Interviewer: What chemical problem does this site on an alphaproteobacterial acylphosphatase pose?

Designer: Its strands and neighbouring loops mix hydrophobic side chains with charges of both signs. A binder must cover the former while leaving the latter with partners or water. Every structure and outcome here is computed, not measured.

Interviewer: The target sequence is: MKAIDVRVTGRVQGVSFRHWTKEEAERRGLVGWVRNSRDGSVLAHFEGPKDRLDEMKSALGQGPSAASVVEVIAVCAGTVGLEKFEVR

The starting binder, 91 residues long, is: SNMIKKLIKEVQKLIDAVDKVIKAEKAKGPNYRDPEAEKKAKEAARKYLKKLIKKGVALKYAKKALKEIDSLSALQLFMKLQDILNELEEQ

Modelled complex:
Amino acid sequence: MKAIDVRVTGRVQGVSFRHWTKEEAERRGLVGWVRNSRDGSVLAHFEGPKDRLDEMKSALGQGPSAASVVEVIAVCAGTVGLEKFEVR
Amino acid sequence: SNMIKKLIKEVQKLIDAVDKVIKAEKAKGPNYRDPEAEKKAKEAARKYLKKLIKKGVALKYAKKALKEIDSLSALQLFMKLQDILNELEEQ
């Protein structure tokens, strides 16, 4: 089990990005959370197998159809032992 | 309160400085880290966190961030400072 912290920039708020992120994470069996940041970016934490985290990073680069993703920044993080994926 | 407003302005300056580190690291590559820039941002953040603790403001967030600060990436520091900003704005 691995973890990453992620920042997504672009037109990513007000476009159902957090709901889409939850669905994509759950489809891959990932736990964690996603939230809006005051600077207009979306912040997230994902925990799961490395290959699923890599898939999730790729999916975030695409985003939902209403979004325009400019950049995804991901860094390795420690696992917290979360049990579900939450929108915060 | 004037104290909380000043603390909000200070943490926003720290957030902006850390954001510059994040952007500069990203511009050089997805795995690039600049330990000197990160160290300077952490030194400034550490002083601020100690100030919060001394004033008894946002204690839970300040203590946790200070405990973890040496291990944080620039992005993780950014996230911690955002949590503190949110807490201050709820005062």

How do they meet?

Designer: Mainly through the binder's fourth helix, modelled against the target's strands, with help from its first. Each round alters the parent, meaning the best binder so far.

Interviewer: We begin with serine 73 to alanine and leucine 75 to lysine. Loop residue Ser73 grazes target Val75, while Leu75, in helix four, rests on target Val6, Arg7 and Val75. How does the interaction change?

Designer: It is predicted to be greatly diminished, with no reliable pose. Lysine probably brings positive charge onto a hydrophobic patch beside target Arg7, though the alanine could contribute.

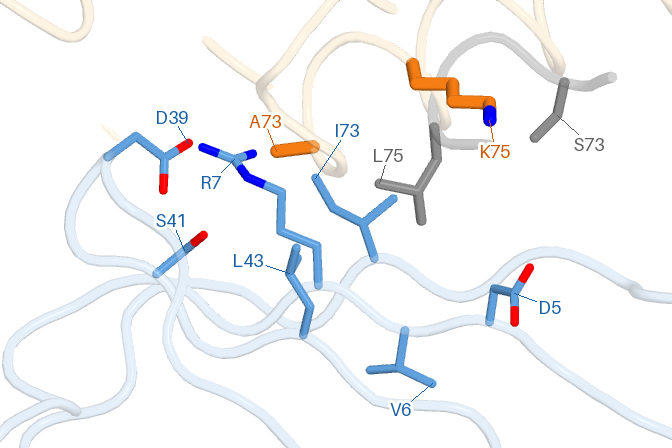
Leucine 75 to lysine and serine 73 to alanine near target Val6 and Arg7, with old side chains gray, new ones orange and target residues blue. Throughout, dashed lines are the polar contacts of just the one model drawn; the text counts only contacts that most of the models share.

Interviewer: Next, in helix four: phenylalanine 78 to tryptophan, methionine 79 to glutamate and aspartate 83 to tryptophan. Phe78 touches target Leu43, Met79 touches target Asp5 and Leu43, and Asp83 pairs with target Arg35. Do these affect binding?

Designer: Yes, predicted binding weakens sharply, and the placement becomes uncertain. Glutamate may be repelled by target Asp5, and two tryptophans may crowd the interface.

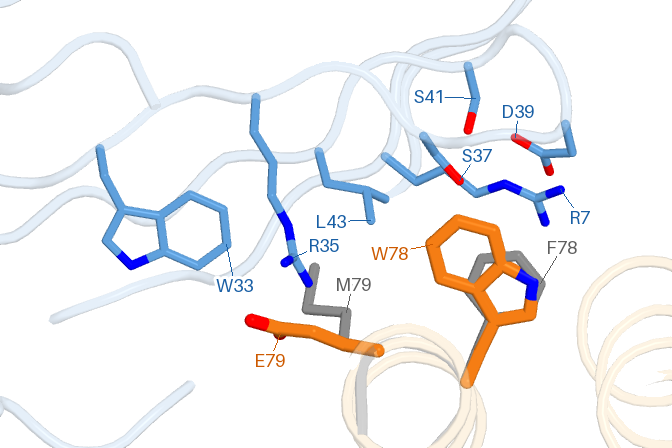
Methionine 79 to glutamate and phenylalanine 78 to tryptophan, overlaid on the parent's pose near target Leu43.

Interviewer: Take aspartate 19 to asparagine, aspartate 83 to histidine and glutamate 90 to arginine. Asp19, in helix one, pairs with target Arg7 but sits near target Asp39. Asp83 bridges to target Arg35, and Glu90 has no steady partner. Is complex formation favoured or disfavoured?

Designer: Strongly favoured in the prediction, so this becomes the parent. The pose shifts. Asn19 hydrogen-bonds to target Arg7 and Asp39, plausibly because a neutral amide suits both charges. His83 hydrogen-bonds to target Asp5 and lies against Trp33 and His45. Arg90 pairs with target Glu86, despite nearby Arg88. Binder Gln12, Tyr61 and Gln82 also gain contacts. No single substitution can take the credit.

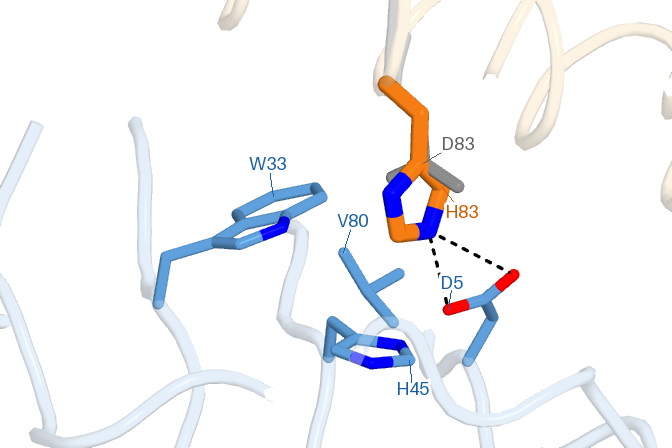
Aspartate 83 to histidine near target Asp5, Trp33 and His45, with the old binder overlaid on the new pose.

Interviewer: Now asparagine 19 to histidine, glutamine 82 to leucine and arginine 90 to glutamine. Asn19 and Arg90 have those new partners, and Gln82 leans on target Leu43. What happens to the interaction?

Designer: It is modelled as much weaker, without a dependable pose. Disturbing the hydrogen bonds and removing the salt bridge together may explain that.

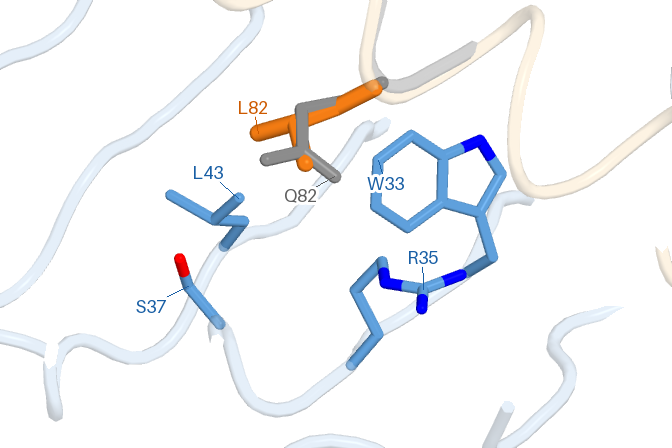
Glutamine 82 to leucine, overlaid on the parent's pose near target Arg35 and Leu43.

Interviewer: What about glutamine 12 to tryptophan, histidine 83 to leucine and arginine 90 to tyrosine? Gln12 touches target Arg38, His83 bonds to target Asp5, and Arg90 to target Glu86. Does binding change?

Designer: Yes, it is expected to weaken greatly. Trp12 still touches target Arg38, but Leu83 retains only target Trp33, and Tyr90 has no lasting contact. The lost polar links are likely causes.

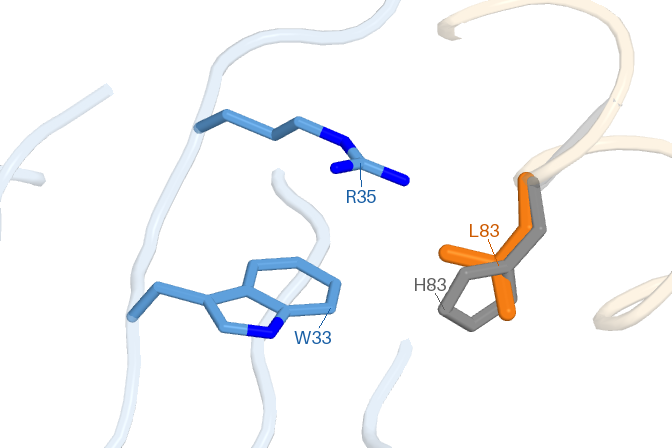
Histidine 83 to leucine beside target Trp33 and Arg35, with the old binder overlaid on the new pose.

Interviewer: Consider leucine 85 to methionine, glutamate 89 to aspartate and arginine 90 to tyrosine. Leu85 rests on target Arg35, Glu89 pairs with it, and Arg90 pairs with target Glu86. Is the complex favoured?

Designer: It is heavily disfavoured in the model, and no convincing pose emerges. Aspartate has less reach and tyrosine lacks the charge, so both salt bridges may suffer.

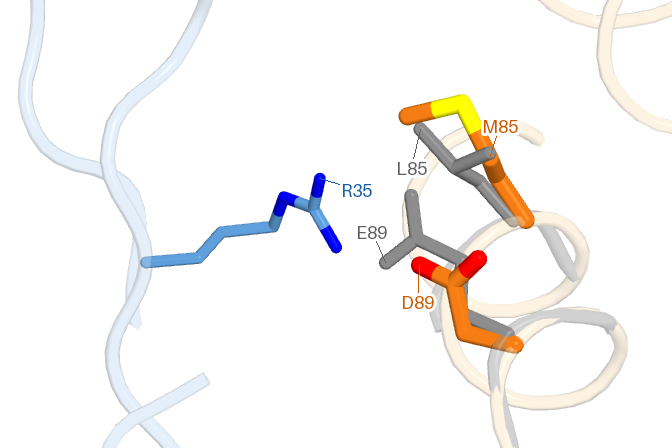
Glutamate 89 to aspartate and leucine 85 to methionine, overlaid on the parent's pose near target Arg35.

Interviewer: Then glutamine 12 to tyrosine, where helix one meets target Arg38. How does that alter the interaction?

Designer: The predicted interaction is greatly enhanced, and this is the new parent. Tyr12 touches the same arginine, probably offering its flat, charged group a ring to lie against. Tryptophan might do likewise, but it appeared only alongside other substitutions.

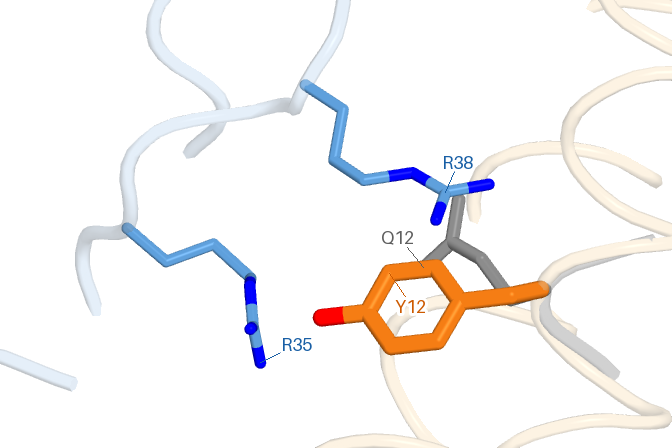
Glutamine 12 to tyrosine near target Arg35 and Arg38.

Interviewer: Aspartate 16 to tyrosine comes with glutamine 82 to methionine. Asp16 forms a salt bridge with target Arg38, and Gln82 touches target Leu43. Any effect on binding?

Designer: Yes, predicted binding weakens. Met82 keeps target Leu43 and adds Arg35, but Tyr16 finds no stable partner. The extra packing probably cannot repay the lost charge pair.

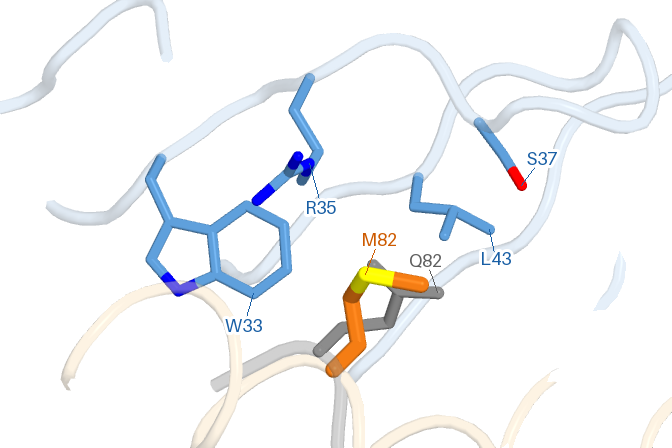
Glutamine 82 to methionine near target Arg35 and Leu43.

Interviewer: Now leucine 75 to valine and leucine 85 to methionine. Leu75 currently covers target Arg7, Ile73 and Val75, and Leu85 lies on target Arg35. Favoured or disfavoured?

Designer: Strongly disfavoured, by prediction. Binder Val75 only brushes target Ile73 and Val75, and Met85 hardly meets target Arg35. Valine seems too short, and methionine may fit less snugly.

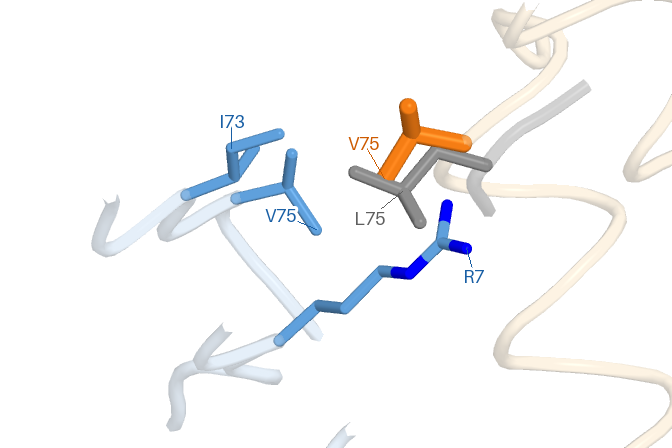
Leucine 75 to valine opposite target Arg7, Ile73 and Val75.

Interviewer: Take lysine 26 to glutamate, glutamine 82 to methionine and glutamate 89 to aspartate. Lys26, in helix one, pairs with target Glu71, Gln82 touches target Leu43, and Glu89 bridges target Arg35 and Arg88. How does the interaction respond?

Designer: The computed interaction is greatly diminished. Glu26 switches to target Arg7, which loses its hydrogen bond to binder Asn19. Met82 keeps target Leu43, but Asp89 reaches only target Arg35. The new salt bridge apparently cannot replace those lost.

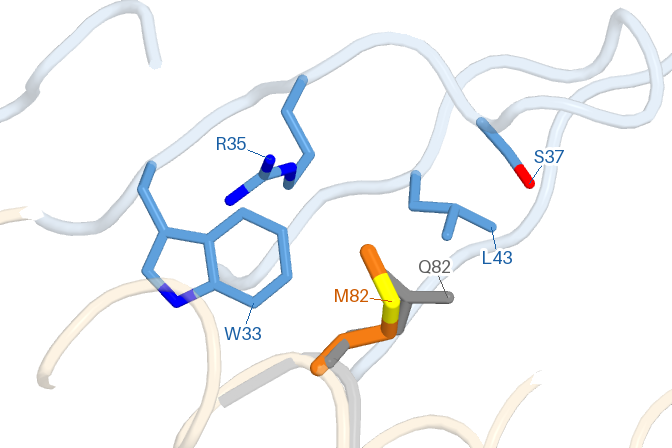
Glutamine 82 to methionine among target Trp33, Arg35, Ser37 and Leu43.

Interviewer: Next are valine 11 to isoleucine and glutamine 82 to asparagine. Val11 makes no steady target contact, while Gln82 meets target Leu43. Do they affect binding?

Designer: Yes, predicted binding strengthens, and both carry forward. Ile11 stays off the interface, Asn82 keeps target Leu43, and binder Arg90 now rests against target Arg88. These contacts don't clearly explain the gain.

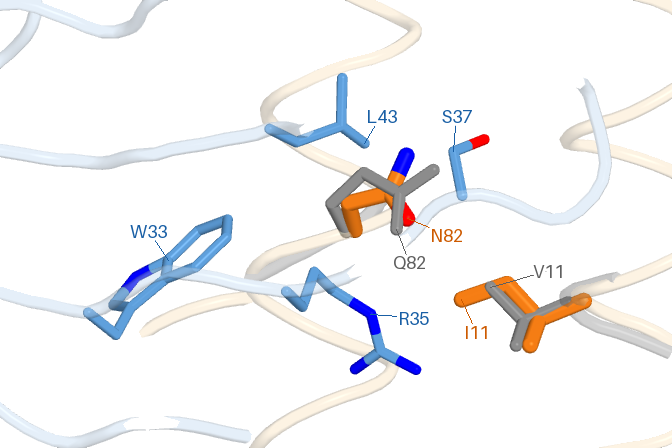
Glutamine 82 to asparagine and valine 11 to isoleucine, with target Arg35 and Leu43.

Interviewer: What of lysine 26 to tyrosine with methionine 79 to phenylalanine? Lys26 pairs with target Glu71, and Met79 spans target Asp5 and Leu43. Is the complex favoured?

Designer: The model strongly disfavours it. Tyr26 only hydrogen-bonds to target Glu71. Phe79 leaves target Leu43 for Val6, Arg7 and Val75, keeping Asp5, while binder Leu75 and Gln76 lose packing. The rigid ring may displace its neighbours.

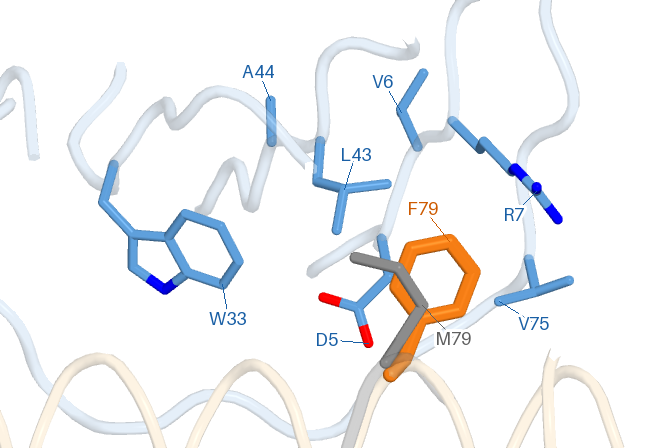
Methionine 79 to phenylalanine near target Asp5, Arg7, Leu43 and Val75.

Interviewer: Consider valine 21 to lysine and tyrosine 61 to lysine. Val21 has no regular target partner, and Tyr61, in helix three, covers target Val80. What becomes of the interaction?

Designer: It is predicted to fall steeply. Lys61 scarcely touches target Val80, and binder Lys23 now pairs with target Asp39, close to the like-charged Arg7. Lys21 makes no steady contact but might disturb the binder's own packing.

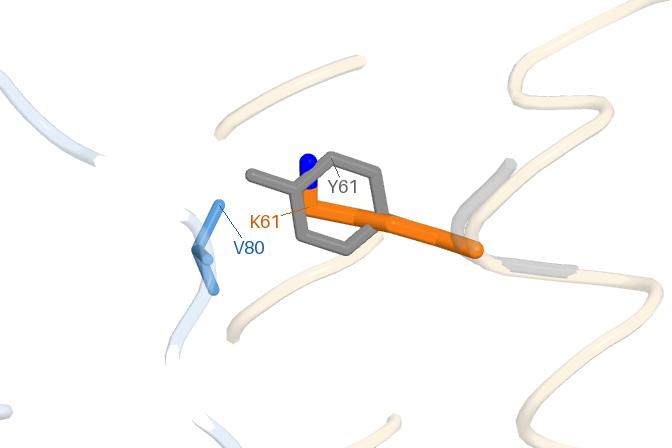
Tyrosine 61 to lysine beside target Val80.

Interviewer: Now tyrosine 61 to histidine and leucine 75 to phenylalanine. Tyr61 sits on target Val80, and Leu75 on target Arg7, Ile73 and Val75. Does binding change?

Designer: Not really, the prediction is about neutral, so the parent stays. Phe75 keeps all three partners, suggesting room for a large hydrophobic group. His61 only skims target Val80, so that contact may be dispensable, or the substitutions may offset each other.

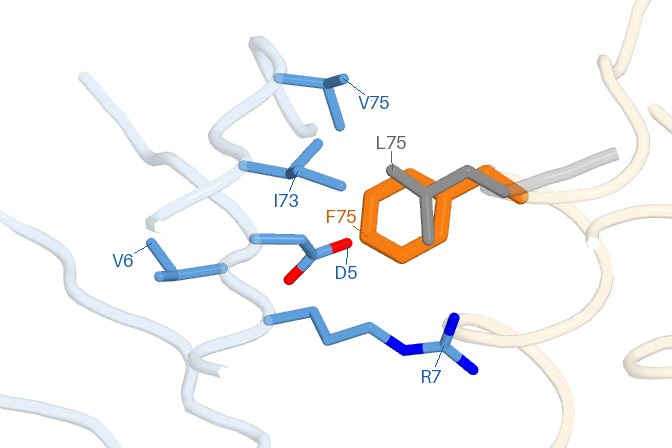
Leucine 75 to phenylalanine against target Arg7, Ile73 and Val75.

Interviewer: Then lysine 26 to threonine and methionine 79 to histidine, at the positions facing target Glu71 and the Asp5 and Leu43 patch, respectively. Favoured or disfavoured?

Designer: Markedly disfavoured in the model. Thr26 loses target Glu71, and His79 trades target Leu43 for Val6. Binder Leu75 and Gln76 both release target Val75. Again a ring at 79 may fit poorly, though the missing salt bridge could explain the drop too.

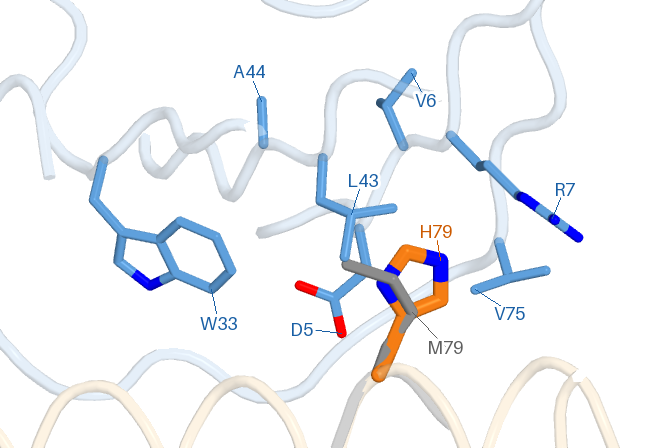
Methionine 79 to histidine near target Asp5, Val6 and Leu43.

Interviewer: How does leucine 85 to glutamine, on target Arg35, alter the interaction?

Designer: It is expected to diminish greatly. Gln85 still touches that arginine, but binder Asn86 loses a backbone hydrogen bond to target Arg88, and Glu89 loses its salt bridge there. Leucine's shape and hydrophobicity probably steady this end of the helix.

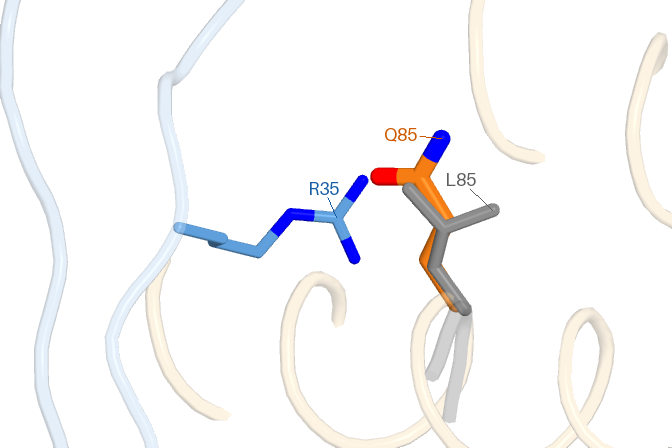
Leucine 85 to glutamine beside target Arg35.

Interviewer: And leucine 85 to tryptophan with glutamate 89 to aspartate? Both original residues meet target Arg35, and Glu89 also pairs with target Arg88. Any effect on binding?

Designer: Yes, predicted binding is far weaker. Trp85 stays on target Arg35 and binder Asn82 gains a hydrogen bond to it, but Asp89 loses both salt bridges. Shorter reach, perhaps worsened by tryptophan's bulk, is the likely reason.

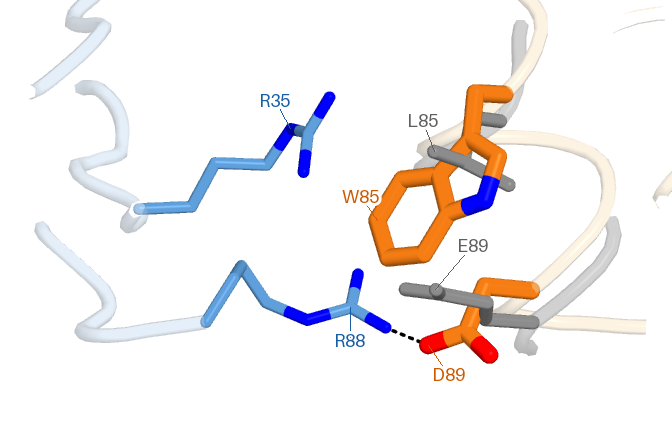
Glutamate 89 to aspartate and leucine 85 to tryptophan near target Arg35 and Arg88.

Interviewer: Which design is best overall?

Designer: The one from round eleven, carrying Ile11, Tyr12, Asn19, Asn82, His83 and Arg90. It has a confidently modelled interface and is predicted to bind far better than the start.

Its sequence is: SNMIKKLIKEIYKLIDAVNKVIKAEKAKGPNYRDPEAEKKAKEAARKYLKKLIKKGVALKYAKKALKEIDSLSALQLFMKLNHILNELERQ

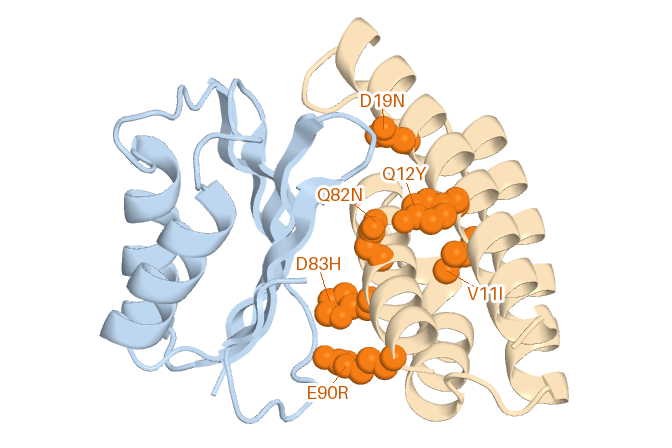
The final complex, with the target pale blue, the binder pale orange and side chains differing from the start as orange spheres.

Interviewer: So what does this target want from a binder?

Designer: The predictions favour hydrophobic cover on the strands: leucine or perhaps phenylalanine at binder position 75, with Phe78 and flexible Met79 over target Leu43, and the small amide of Asn82 alongside. Binder His83 supplies both a ring for target Trp33 and a hydrogen bond for Asp5.

Around the edges, they favour binder Tyr12 and Asp16 at target Arg38, neutral Asn19 between target Arg7 and Asp39, and Leu85 on target Arg35. Long charged side chains complete the fit: binder Lys26 for target Glu71, Glu89 for target Arg35 and Arg88, and Arg90 for target Glu86.

They argue against charge at 75 or 79, valine at 75, rings at 79, replacing Leu85, and shortening or removing salt-bridge partners. Only Tyr12 and Leu85 are supported by single substitutions, so the rest is inferred from combinations.